Tuning a minibinder against a four-helix bundle copper-binding protein

The starting design was a 63-residue, three-helix minibinder set against the four-helix bundle copper-binding protein of Cohnella candidum. The structures and outcomes described here are a model's predictions, plausible but untested by experiment.

Target sequence: MDDAALQNCIRECMQCVQACNRCYYSCLNEEDPGMMKDCIRLDRECASICFYAADALSRGTPFSASIAELCAQICDACGEECARHEHEHCKRCAEVCRSCAEACRRIAAPAA

Starting binder: SSEAEEFIRLVREIEEKVAKLSPEQRKEFYRYVDDLHASGKLSALEIVREALRFAEEMLRRNQ

The binder gathered around the target's Phe63, a loop residue contacted by Val11 and Ile14 from helix 1, Phe29 and Val33 from helix 2, and Val48 and Ala51 from helix 3. Helix 1 also lay across the target's Ile49, Tyr52, Ile67 and Leu70, and its Glu15 formed a salt bridge with target Arg59. Each candidate below carried substitutions in the binder and was compared with the running best, initially this design.

Candidate 1. E15Q and A44R changed the salt-bridging glutamate and a helix 3 alanine that rested on target Ser66. Predicted affinity was about the same, and neither was kept. Gln15 only grazed target Arg59, while Arg44 formed a salt bridge with the target's Glu69, hydrogen-bonded to Gln73 and packed against Leu70. One charge pair may simply have replaced another.

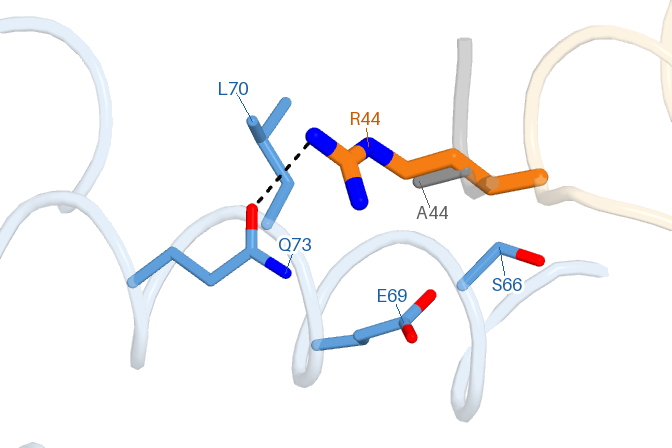
A44R beside target Ser66, Glu69, Leu70 and Gln73, with the old side chain gray, the new one orange and target residues blue. Here and below, any dashes link polar atoms that lie close in one sampled model; the text follows the consensus of the predictions, so the two can differ.

Candidate 2. I8W put a large aromatic in place of the helix 1 isoleucine lying against the target's Ile49 and Tyr52. It came out behind in the prediction and was dropped. The model could not place the binder reliably, suggesting that tryptophan was too bulky for this hydrophobic contact.

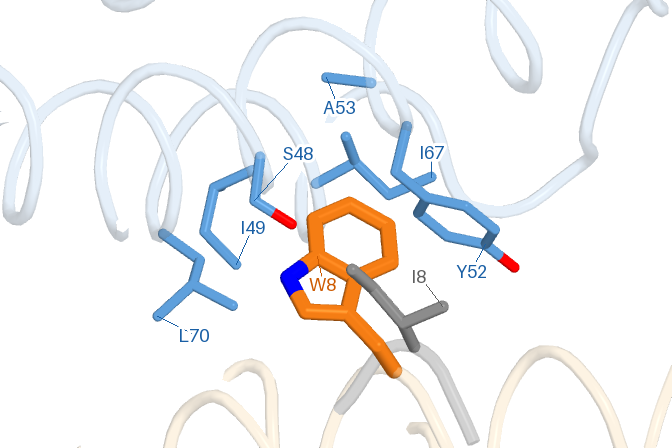
I8W with nearby target residues, including Ile49, Tyr52 and Leu70.

Candidate 3. One turn along, V11Y replaced a valine touching the target's Tyr52 and Phe63. Predicted affinity was lower, so valine stayed. No dependable pose emerged; a tyrosine probably could not fit where the small valine met those rings.

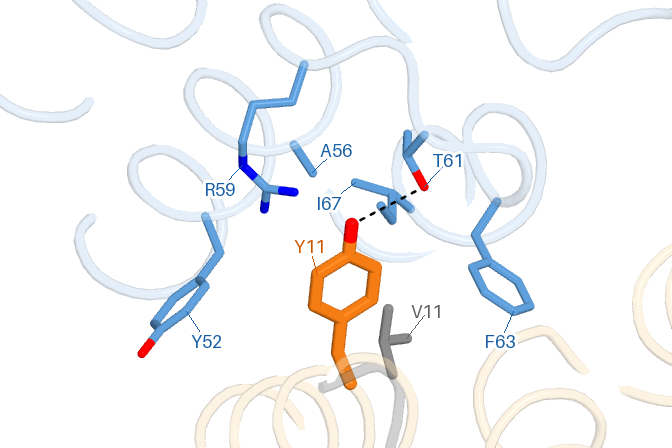
V11Y with nearby target residues, including Tyr52, Arg59 and Phe63.

Candidate 4. K20R altered a helix 1 lysine with no stable target contact, and Y30A removed a helix 2 ring that lay on target Pro62. The pair came out level in the prediction and was not adopted. Neither new residue engaged the target consistently, hinting that the Pro62 contact was dispensable.

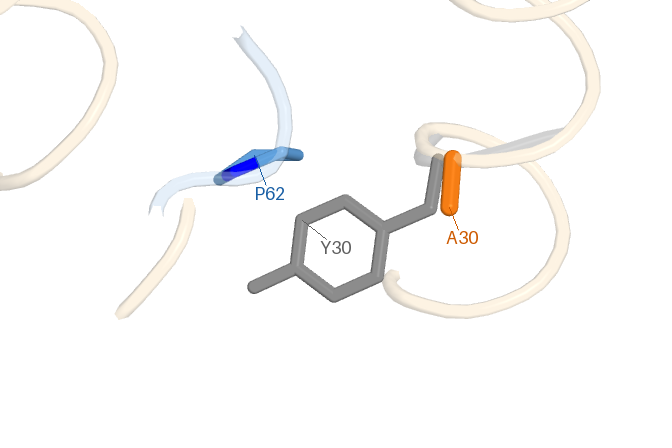
Y30A beside target Pro62.

Candidate 5. V33W enlarged a helix 2 valine packed against target Phe63, while I47H changed a helix 3 isoleucine that just brushed target Ser66. This candidate fell behind in the prediction and was discarded. Its placement was uncertain. Crowding by tryptophan or the polarity of histidine could have been responsible, but the two effects could not be separated.

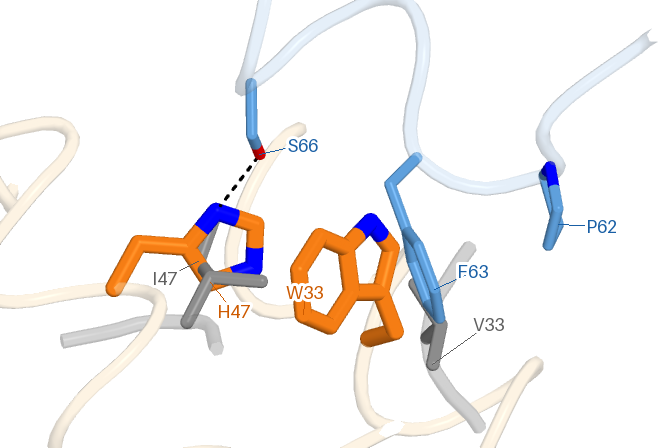
V33W and I47H with target Pro62, Phe63 and Ser66.

Candidate 6. Y30A was tried alone, again taking the tyrosine off target Pro62. Predicted affinity hardly moved, and the running best stood. Ala30 made no lasting contact, and binder Ala4 lost touch with target Ile49. The tyrosine ring apparently contributed little.

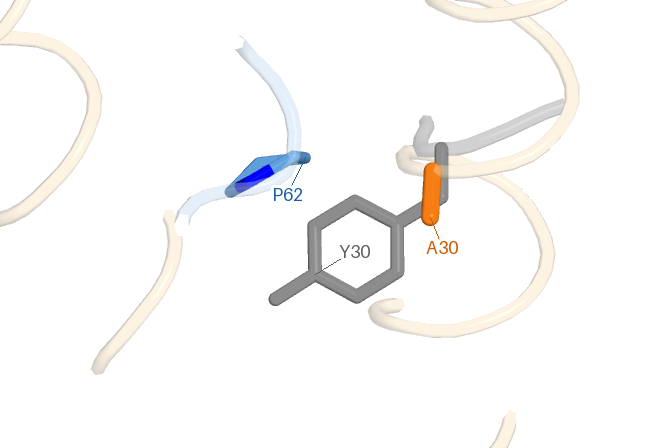
The single substitution Y30A next to target Pro62.

Candidate 7. I47V trimmed one carbon from the isoleucine that brushed target Ser66. It came out ahead in the prediction and became the running best. Val47 itself still only skimmed Ser66, but binder His37 gave up a hydrogen bond to the backbone of target Ala108, gaining one to target Ser66 along with packing against Phe63. The smaller side chain may have let its neighbours settle more closely around the target.

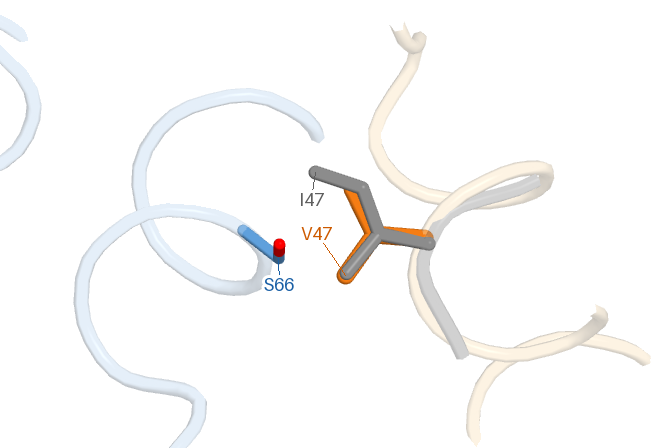
I47V beside target Ser66.

Candidate 8. A51E introduced a charge at the helix 3 alanine that touched target Phe63. With predicted affinity essentially unchanged, it was not kept. The binder took a different pose, in which Glu51 had no regular target contact. The tie therefore did not show that glutamate could fit beside Phe63 in the original arrangement.

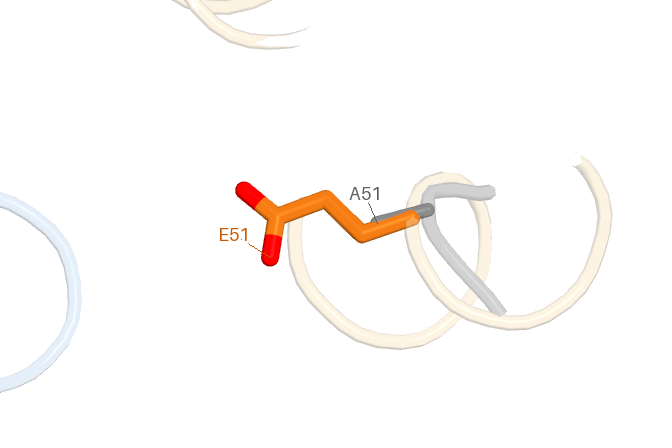
A51E, with the old binder laid onto the new pose and no target residue close enough to draw.

Candidate 9. H37Q replaced the helix 2 histidine that packed against the target's Phe63 and Ala65 and hydrogen-bonded to Ser66. Predicted affinity was far higher, making this the running best. Gln37 kept those contacts and added hydrogen bonds to the target backbone at Pro62, Ala65 and Ser66. Glutamine's flexible side chain ends in an amide that both donates and accepts hydrogen bonds, which likely suited the backbone groups exposed where the target's loop enters a helix.

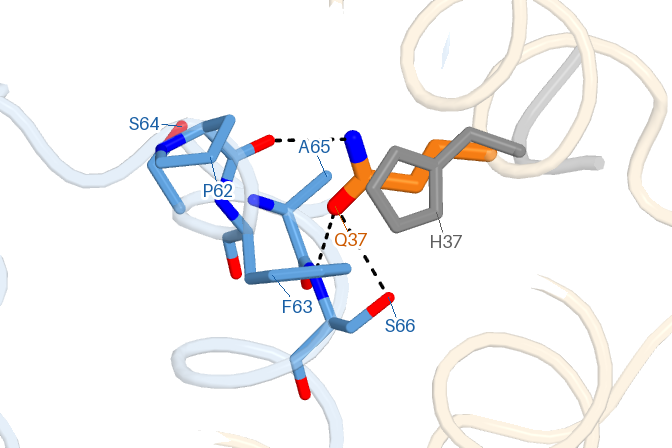
H37Q against the target stretch from Pro62 to Ser66.

Candidate 10. E3P changed a helix 1 glutamate lying on target Leu70, and L42I a loop leucine that grazed target Glu69. The prediction showed no real difference, so both were set aside. Pro3 lightly touched the target's Glu45 and Leu70, and Ile42 had no stable contact. The backbones of binder Ala4 and Ala44 gained hydrogen bonds to target Glu45 and Glu69, respectively, while binder Val33 lost contact with target Pro62. These shifts may have cancelled out.

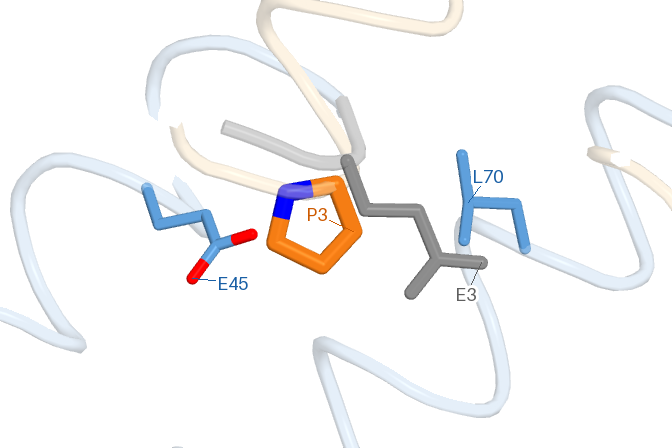
E3P with target Glu45 and Leu70.

Candidate 11. Q37M exchanged the glutamine bonded to the target's Pro62, Ala65 and Ser66 for a nonpolar residue of similar size. It came out far behind in the prediction, and glutamine was retained. Met37 packed only against target Phe63, with all of the amide's hydrogen bonds gone. Binder Val33 and Val47 also lost their packing on target Pro62 and Phe63, respectively. Hydrogen bonding, more than bulk, seemed to be what this position needed.

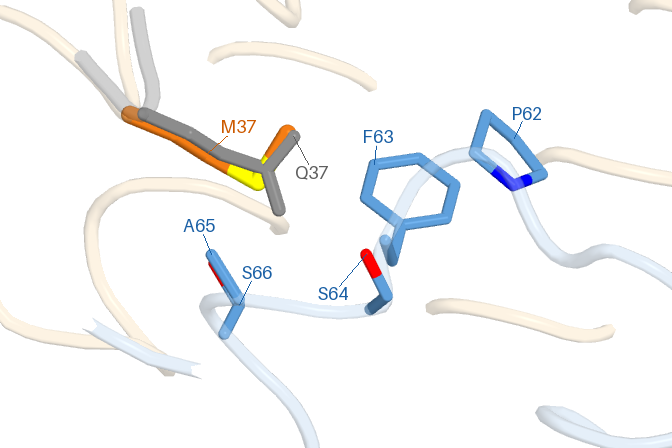
Q37M against the target stretch from Pro62 to Ser66.

Candidate 12. Y30H offered a smaller ring in place of the tyrosine on target Pro62. Predicted affinity held steady, and tyrosine stayed. His30 lay on Pro62 too. Together with the alanine result, this suggested a permissive position.

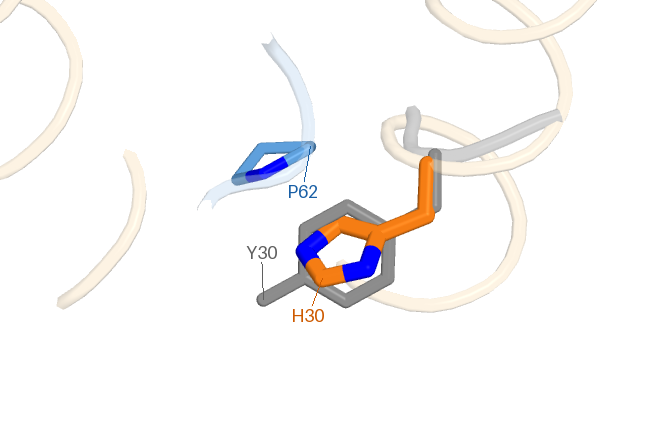
Y30H beside target Pro62.

Candidate 13. A51N placed a polar amide at the alanine touching target Phe63. Predicted affinity was much lower, and the substitution was dropped. No trustworthy pose was found. Since glutamate here had come with a different pose, a larger polar side chain probably did not fit against Phe63 in this arrangement.

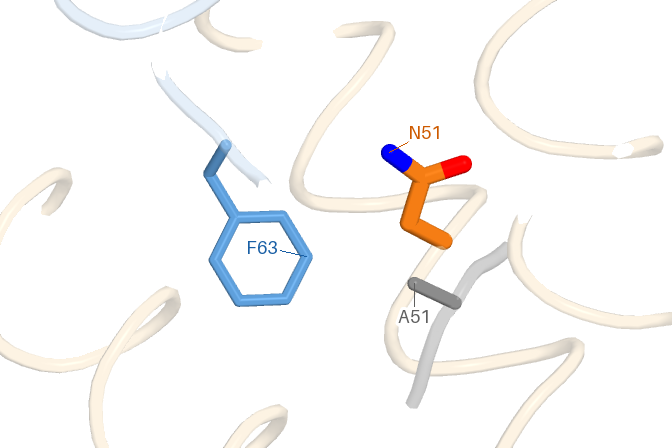
A51N beside target Phe63.

Candidate 14. E3I and A44Y changed the glutamate on target Leu70 and the alanine on target Ser66. The pair finished behind in the prediction and was not carried forward. Ile3 made no consistent contact, Tyr44 spread over the target's Ser66, Glu69 and Leu70, and binder Phe7 lost contact with target Tyr52. The tyrosine's wider reach did not rescue the pair, though neither substitution could be blamed alone.

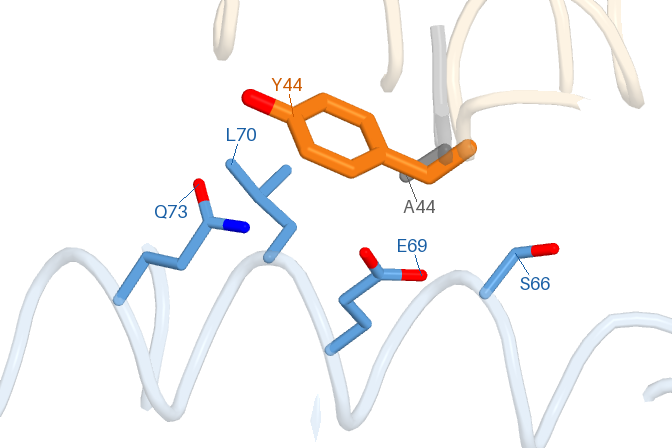
A44Y with target Ser66, Glu69, Leu70 and Gln73.

Candidate 15. V47W greatly enlarged the valine, which by now packed against target Phe63. The prediction put it far behind, so valine remained. The model found no reliable placement. As shortening isoleucine had helped here, tryptophan most likely overfilled a tight space.

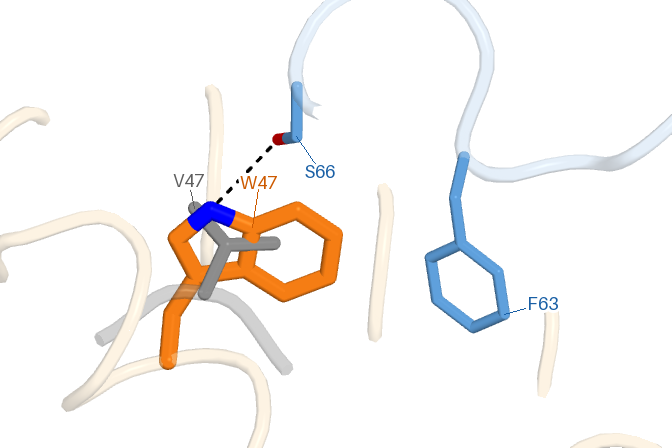
V47W with target Phe63 and Ser66.

Candidate 16. D34R reversed the charge of a helix 2 aspartate that skimmed target Pro62, and A44P replaced the alanine on target Ser66. Predicted affinity was higher, and both entered the running best. Arg34 had no stable target contact, while Pro44 packed against the target's Ser66, Glu69 and Leu70. Tyrosine had reached the same residues, so proline's compactness or its rigidity near the start of helix 3 may have mattered. Arg34 could also have helped, since the two were not tested apart.

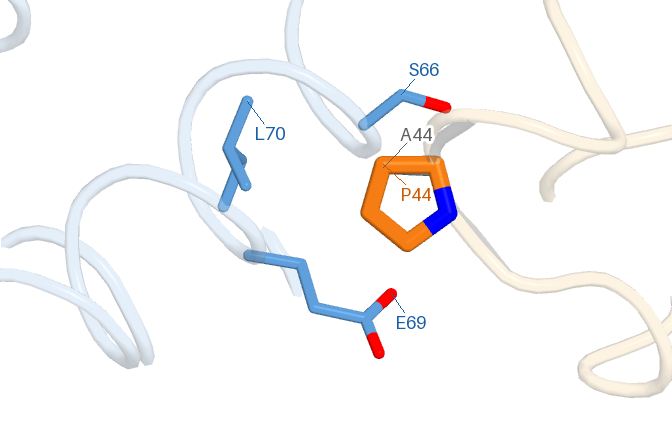
A44P with target Ser66, Glu69 and Leu70.

Candidate 17. E5R reversed a helix 1 charge that had no regular target contact, and V48A shortened a helix 3 valine packed against target Phe63. The pair came out ahead in the prediction and was kept. Arg5 likewise made no steady contact, and Ala48 only grazed Phe63, but binder Phe7 gained packing on Phe63 while losing it on target Tyr52. The alanine may have made room for the two phenylalanines to meet, although a charge effect from Arg5 could not be excluded.

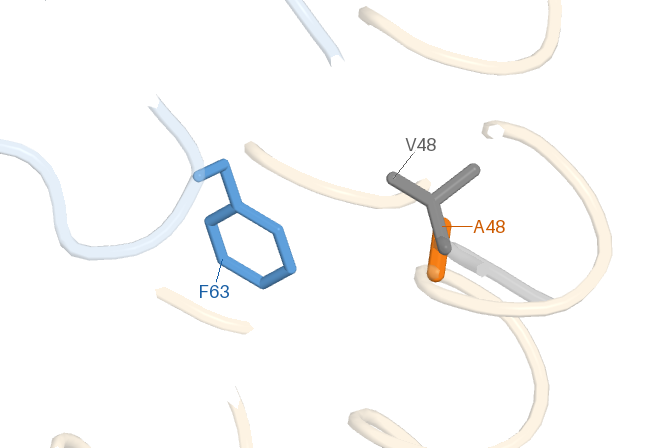
V48A beside target Phe63.

Candidate 17 was the overall best, combining E5R, D34R, H37Q, A44P, I47V and V48A. Its predicted affinity was far higher than that of the starting design, and its interface was modelled with confidence.

Final binder: SSEAREFIRLVREIEEKVAKLSPEQRKEFYRYVRDLQASGKLSPLEVAREALRFAEEMLRRNQ

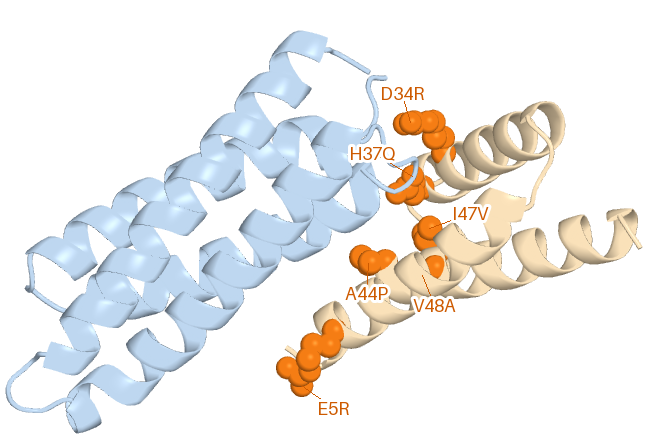
The final complex, with the target pale blue, the binder pale orange and side chains that differ from the start as orange spheres.

The predictions favored a snug hydrophobic pocket for target Phe63, lined by the binder's Phe7, Val11, Ile14, Val33, Val47 and Ala51. Beside it, they strongly favored glutamine at binder position 37, bonding to the target backbone at Pro62, Ala65 and Ser66. Around this core, binder Ile8 covered target Tyr52 and Glu15 paired with target Arg59. Pro44 and Ala48 belonged to favored designs, though each arrived with an arginine substitution, and position 30 accepted tyrosine, histidine or alanine. The choices to avoid, by these predictions, were large aromatics at binder positions 8, 11 and 47, and possibly 33, larger polar residues at 51, and a side chain at 37 that cannot supply the amide's hydrogen bonds.